User: The target is 5-carboxymethyl-2-hydroxymuconate isomerase from Alphaproteobacteria, and the binder is a 113-residue nanobody.

Target sequence: MPHMVISYSKALAEKIDIQQLTQAIWDSADKTGLFTPQAIKVRAFPVEHYVTANTDQPFVHVDAKLFEGRTVEQKQSMLSGYFDVIANLVADDVSISVEAIELAKSNYLKR

Starting nanobody: DVQLVESGGGLVQPGGSLRLSCAASESILRFYSMAWYRQGPGEQRELVAVINQYGDTKYADSVKGRFTISRDNAKNMVYLLMSNLRPEDTAVYYCNRRHSGPWGQGTQVTVSS

Here is the predicted structure of the unmutated complex.
């Protein structure tokens, strides 16, 4: 754990390199010092059907899934970093949101 | 609630310099990217400069090489050093966290001969 899951409006891939976006989020997560690099996973899903601001405004949203136990300040700093790397890659009219989703270790298994 | 107060604006001649200051009411600025924005008469607010929590900076093309953003986390301050000012830099300047939020009153910069 953690997992950063990116949802983005499909047409955005014509304007930016989505793989570059996933790498930028991975780099930002590593830079926090909160996670073991081998545990950081990032993936992105295109969204074809959506409504933003009662229109088709492009968007990027990140669900940042992490274990409980971090401070509010640690989570805010992490989310600020994700926002920044997205804002650096997309046009000013792109809606950006990032959120932290905490889970208990008992709800997570991996190999 | 973090309160952000801008200061340091004024009337200056073309080619002049000003340093804007942004004071925060709380010591949390070091966890956020901070930015300067500006808004001219009848214009939309535009991003001018950003400094992230690691000290990396980014500038609008219109101000590159002329403006420098910096931060002093010990004093809860963000600065914008503006050099070689031009009439098109005339605007109200605002500082804020990059995620947006409530805006302060800003500080007026007027560049006129």
């Amino acid at each position: 754990m953690p997992h950063m899951v990116i949802s983005y409006s499909k047409a955005l891939a014509e304007k930016i390199d989505i793989q570059q976006l996933t790498q930028a989020i991975w780099d930002s997560a590593d830079k926090t010092g909160l996670f073991t690099p081998q545990a950081i996973k990032v993936r992105a899903f295109p969204v074809e059907h959506y409504v933003t601001a009662n229109t088709d405004q492009p968007f990027v949203h990140v669900d940042a899934k992490l274990f409980e136990g971090r401070t509010v300040e640690q989570k805010q700093s992490m989310l600020s970093g994700y926002f920044d790397v997205i804002a650096n890659l997309v046009a000013d009219d792109v809606s950006i949101s990032v959120e932290a989703i905490e889970l208990a270790k008992s709800n997570y298994l991996k190999r | 609630d973090v309160q952000l107060v801008e200061s340091g604006g004024g009337l200056v001649q073309p080619g002049g310099s000003l340093r804007l200051s942004c004071a925060a009411s709380e010591s949390i600025l070091r966890f956020y990217s901070m930015a300067w924005y500006r808004q001219g008469p009848g214009e939309q607010r535009e991003l001018v400069a950003v400094i992230n929590q690691y000290g990396d900076t980014k500038y609008a093309d219109s101000v590159k090489g002329r403006f420098t953003i910096s931060r002093d986390n010990a004093k809860n301050m963000v600065y914008l050093l503006m050099s070689n000012l031009r009439p098109e830099d005339t605007a109200v300047y605002y500082c804020n966290r990059r995620h947006s939020g409530p805006w302060g009153q800003g500080t007026q910069v007027t560049v006129s001969s």

Where is the site?

Expert: It is a helical surface of the target with charged, polar and hydrophobic side chains. The structures and binding outcomes here are all predictions, with no measurements behind them. Numbering runs sequentially along each chain, not by an antibody scheme. Each variant is compared with the template, the best design so far.

User: Binder F31 in CDR1 has no assignable contacts, since the starting nanobody has no reliable placement. Is F31L favourable or unfavourable for binding?

Expert: Favourable, by prediction, and this variant becomes the template. The nanobody now takes a defined position, with its L31 against target E73. A smaller, non-aromatic side chain may fit more easily beside the glutamate's carbon chain.

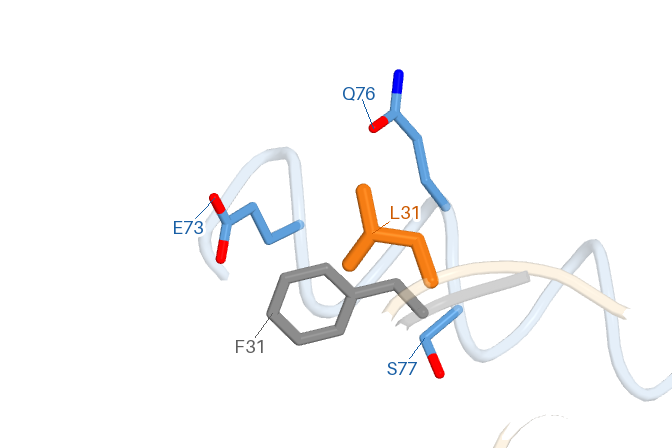
Binder change F31L, with the old side chain gray, the new one orange, and target E73, Q76 and S77 blue. In every panel, a dashed line is a polar contact in that particular model; the text follows the consensus of the predictions, so the two can differ.

User: Does binding get worse or better with L31K, which replaces that leucine beside target E73?

Expert: Worse, most likely, so L31 stays. The variant cannot be placed with confidence. Although lysine could in principle pair with glutamate, this spot seems to prefer a compact nonpolar group.

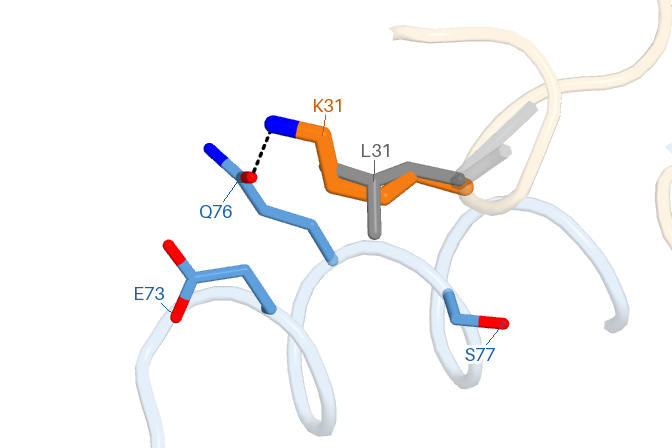
Binder change L31K near target E73, Q76 and S77.

User: Binder Y54 in CDR2 rests against target K31. Does Y54N improve complementarity?

Expert: No, predicted binding worsens greatly, and no dependable pose remains. A tyrosine ring offers a broad face to a lysine's carbon chain, and asparagine is probably too short and polar to substitute.

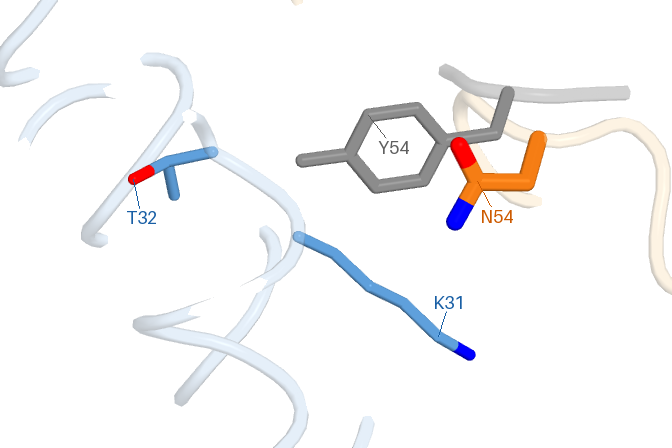
Binder change Y54N near target K31 and T32.

User: In CDR3, binder H99 contacts target F83, while S100 has no steady partner. Would H99S with S100I make a stronger or weaker binder?

Expert: Stronger, as modelled, and both changes enter the template. S99 makes no lasting contact, but I100 now lies against target F83. Binder R98 also gains contact with F83, while giving up its contact with target A87 and a hydrogen bond to the target D84 backbone. Isoleucine plausibly suits the hydrophobic ring, though neither change can be credited alone.

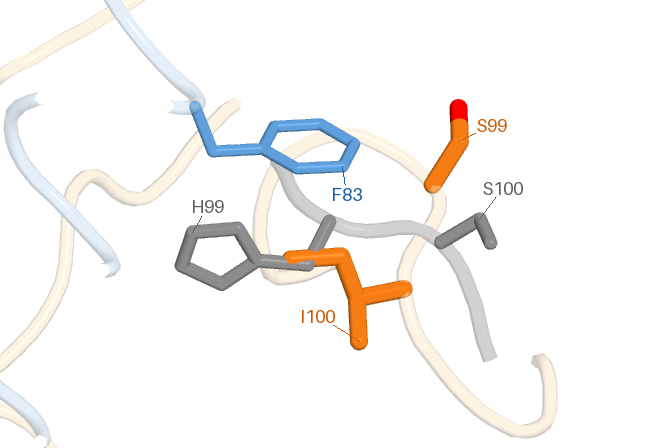
Binder changes H99S and S100I near target F83, with the old binder laid onto the new pose.

User: Binder R98 now touches target F83, forms a salt bridge with D84 and hydrogen-bonds to N88. Does R98H cost us anything?

Expert: Yes, much of the predicted binding is lost, along with any clear placement. Histidine is shorter and mostly uncharged, so it probably cannot span those partners or keep the salt bridge.

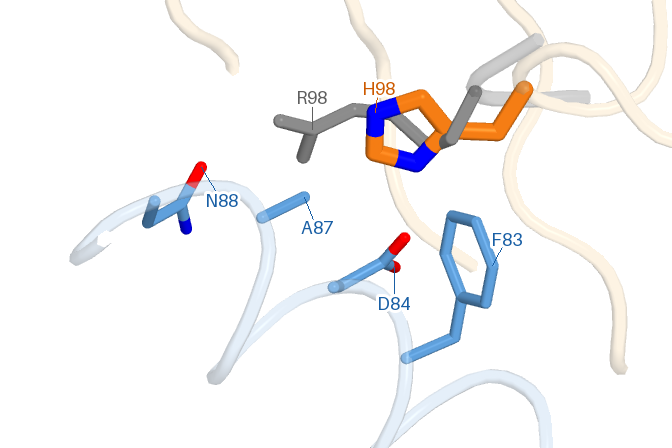
Binder change R98H near target F83, D84, A87 and N88.

User: Back at binder Y54, which leans on target K31, what is the expected effect of Y54K?

Expert: It is expected to diminish binding sharply. No convincing complex emerges. The change removes the ring and puts a positive charge near the target's lysine, which may repel it.

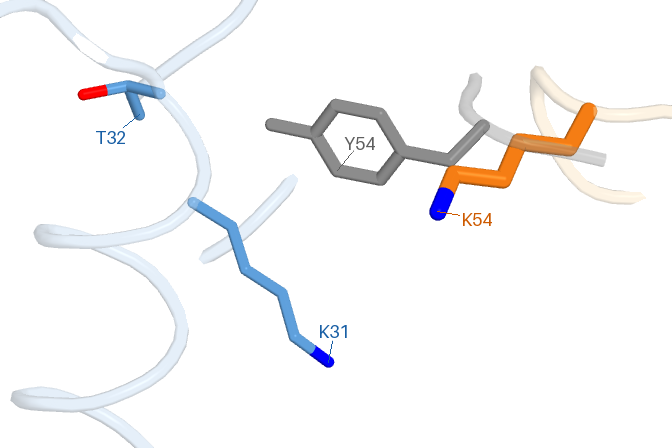
Binder change Y54K near target K31 and T32.

User: Binder L31 touches target E73, and binder R98 engages F83, D84 and N88. Is L31M with R98N favourable or unfavourable?

Expert: Strongly unfavourable in the prediction, which finds no settled pose. Asparagine lacks arginine's reach and charge, which could be explanation enough, but methionine's own effect cannot be separated out.

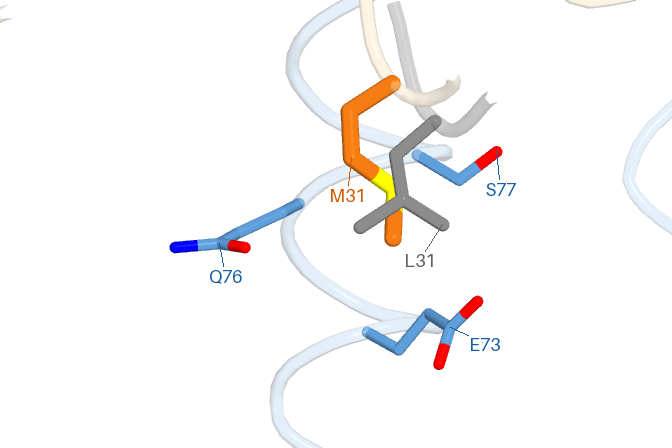
Binder change L31M near target E73, Q76 and S77.

User: Does binding get worse or better with R98Y alone, at the arginine facing target F83, D84 and N88?

Expert: Much worse, most likely. The nanobody has no reliable position. Tyrosine might seem a good neighbour for F83, but it carries no positive charge for D84, and a ring apparently cannot make up for what arginine provides.

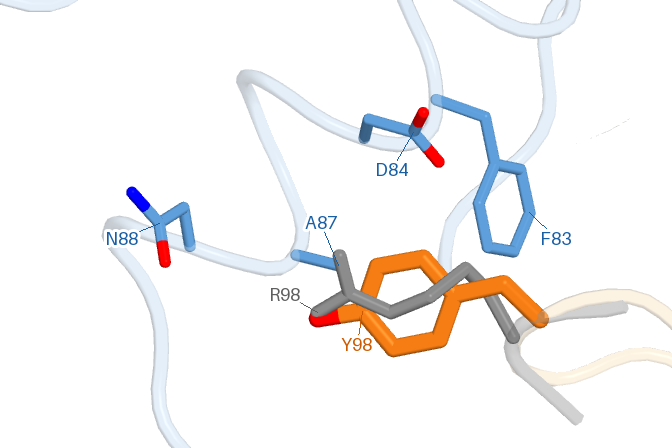
Binder change R98Y near target F83, D84, A87 and N88.

User: Binder S33 in CDR1 touches and hydrogen-bonds to target D84, and has a backbone hydrogen bond to target S80. Does S33A improve complementarity?

Expert: Yes, computed binding improves, and A33 joins the template. It keeps the backbone bond to S80 and the packing against D84, but loses the hydrogen bond to D84. Meanwhile, binder Y32 gains one to target Q76. The serine hydroxyl may have contributed little after the cost of shedding water, and alanine may let the loop settle better.

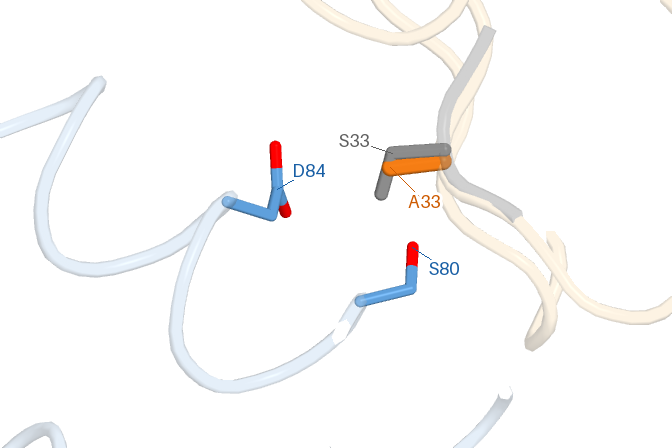
Binder change S33A near target S80 and D84.

User: Binder K58 in CDR2 only grazes target N88. Would K58I give a stronger or weaker binder?

Expert: Far weaker, by prediction, with no trustworthy pose. Such a faint contact does not explain so large a loss.

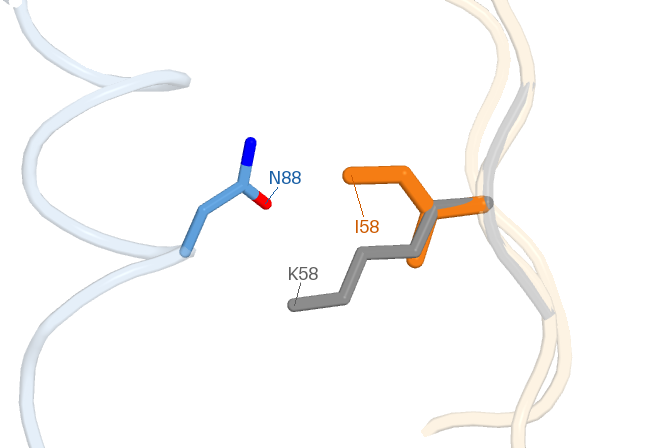
Binder change K58I near target N88, with the variant laid onto the earlier design's pose.

User: Does Y54L cost us anything where the binder's tyrosine meets target K31?

Expert: Yes, modelled binding falls steeply. L54 still touches target K31, but binder Q53 loses its hydrogen bond to target S77, and binder D56 loses its salt bridge with K31. Hydrophobic contact alone seems insufficient, and the tyrosine may help position its CDR2 neighbours.

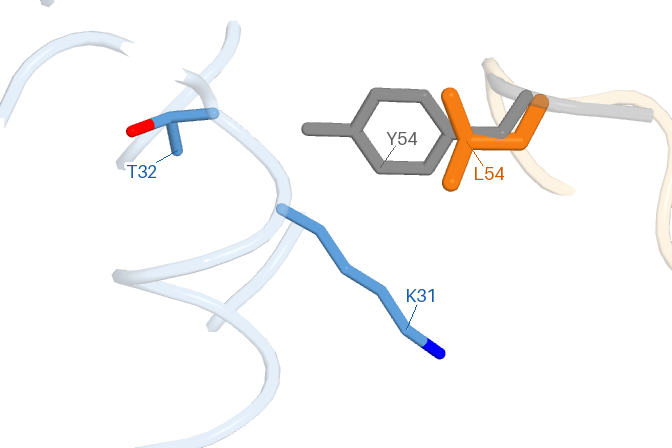
Binder change Y54L near target K31 and T32.

User: What is the expected effect of Y54D, at that same contact with target K31?

Expert: It is expected to diminish binding, though less severely than Y54L. Binder D54 forms a salt bridge with target K31, but the bond from binder Q53 to target S77 is again lost. Charge pairing seems to repay only part of what the ring supplies, so Y54 stays.

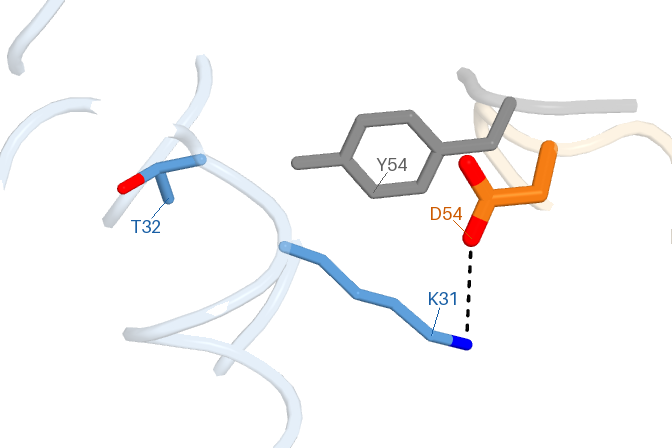
Binder change Y54D near target K31 and T32.

User: Binder N52 in CDR2 makes only glancing contact with target D84. Is N52S favourable or unfavourable?

Expert: Neither; it looks neutral in the prediction, and the template keeps N52. Serine brushes D84 just as lightly, which suggests that either small polar residue serves here.

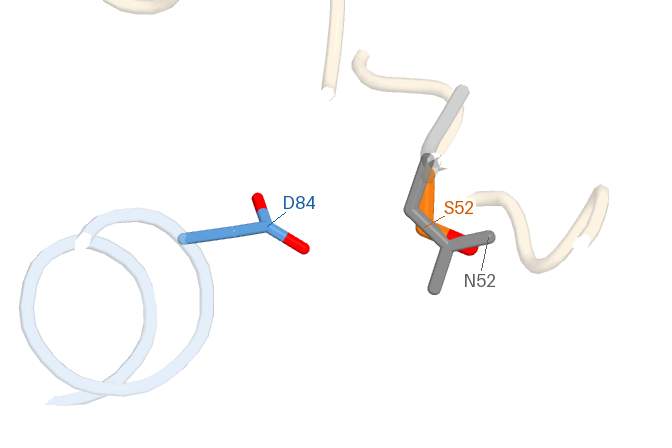
Binder change N52S near target D84.

User: Binder Y32 in CDR1 hydrogen-bonds to target Q76 and lies against Q76 and S80. Does binding get worse or better with Y32K?

Expert: Far worse, most likely. The variant finds no clear docking position. A flexible, charged lysine probably cannot reproduce a flat ring that covers the helix surface while holding a hydroxyl in place.

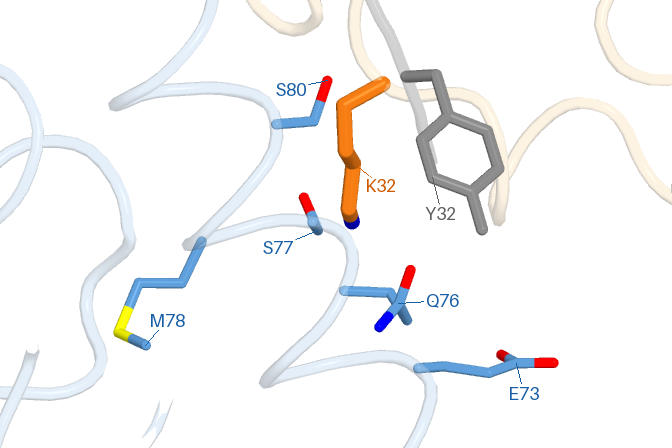
Binder change Y32K near target E73, Q76, S77, M78 and S80, with the variant laid onto the earlier design's pose.

User: Binder A33 contacts target S80 and D84, while binder R98 spans F83, D84 and N88. Does A33Y with R98L improve complementarity?

Expert: No, computed binding worsens greatly, and the placement becomes uncertain. Tyrosine may crowd the space where alanine fits, and leucine cannot form a salt bridge with D84. Either change or both could be responsible.

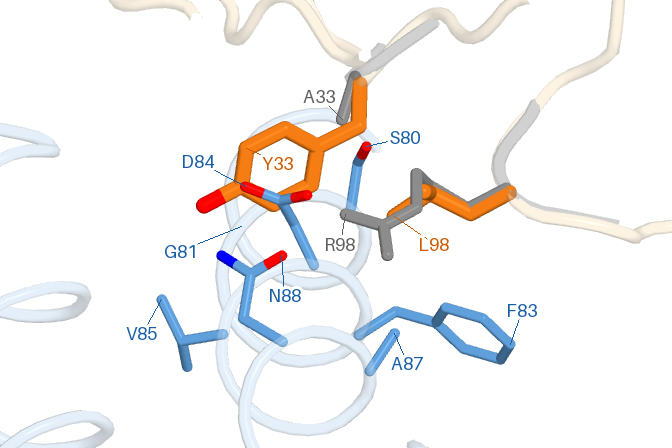
Binder changes A33Y and R98L near target S80, F83, D84 and N88, with the variant laid onto the earlier design's pose.

User: In CDR1, binder R30 forms a salt bridge with target E73, and binder Y32 engages Q76 and S80. Would R30K with Y32I be stronger or weaker?

Expert: Much weaker, as modelled, with no well-defined complex. Lysine keeps the positive charge, whereas isoleucine loses both ring and hydroxyl. Given Y32K, losing the tyrosine is a plausible cause, but the effect of R30K alone is unknown.

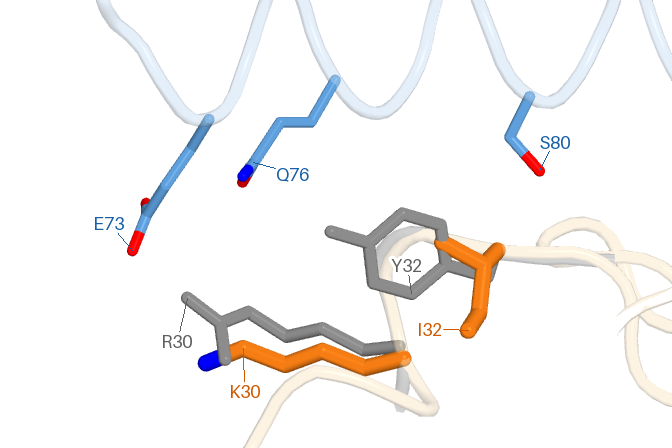
Binder changes R30K and Y32I near target E73, Q76 and S80.

User: Does K58P cost us anything, given that the binder's lysine hardly reaches target N88?

Expert: Yes, a large loss of binding is predicted. P58 has no persistent target contact, and the contacts again leave the size of the loss unexplained. Since isoleucine also fares badly, lysine may matter through its charge or by supporting the nanobody's local structure.

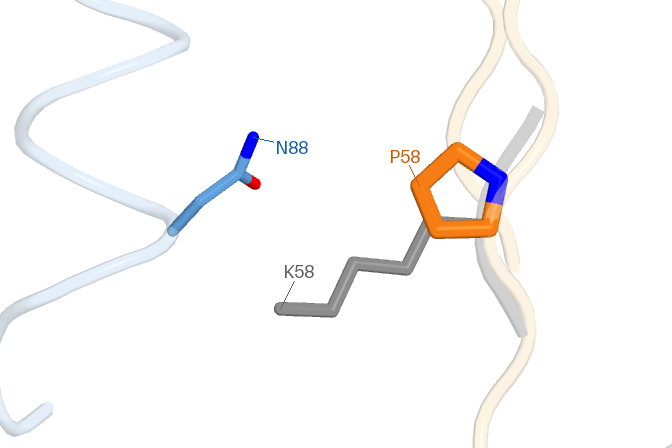
Binder change K58P near target N88.

User: Which design is best overall?

Expert: The template carrying F31L, S33A, H99S and S100I. It is predicted to bind far better than the starting nanobody, and its interface is modelled with confidence.

Final nanobody: DVQLVESGGGLVQPGGSLRLSCAASESILRLYAMAWYRQGPGEQRELVAVINQYGDTKYADSVKGRFTISRDNAKNMVYLLMSNLRPEDTAVYYCNRRSIGPWGQGTQVTVSS

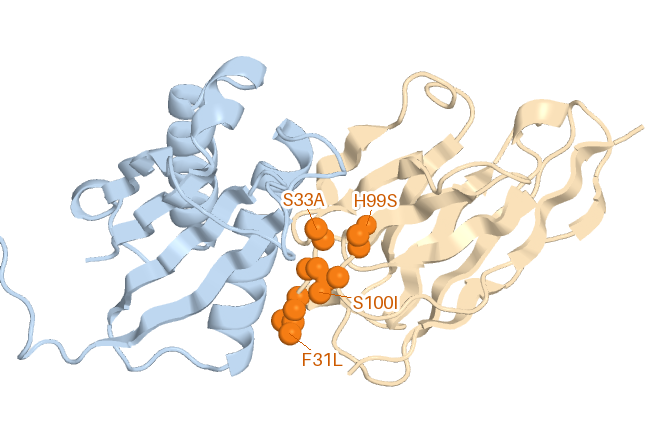
The whole final complex, with the target pale blue, the binder pale orange, and side chains that differ from the start as orange spheres.

User: What does this target want from a binder?

Expert: In CDR1, the predictions favor a compact hydrophobic L31 against target E73, beside the salt bridge from binder R30. They also favor tyrosine at 32 over target Q76 and S80, and a small alanine at 33 against D84.

In CDR2, they favor tyrosine at 54 against target K31, with binder Q53 bonding to target S77 and binder D56 pairing with K31. Binder position 52 accepts asparagine or serine, while K58 is worth keeping despite its slight contact.

In CDR3, they favor the long, positive R98 reaching target F83, D84 and N88, together with the S99 and I100 pair, which puts a hydrophobic side chain on F83.

The predictions argue against replacing binder Y32, Y54, K58 or R98, and against lysine or phenylalanine at binder position 31. They also discourage adding a charge merely because the target offers the opposite one nearby: at binder positions 31 and 54, a well-fitting uncharged side chain does better.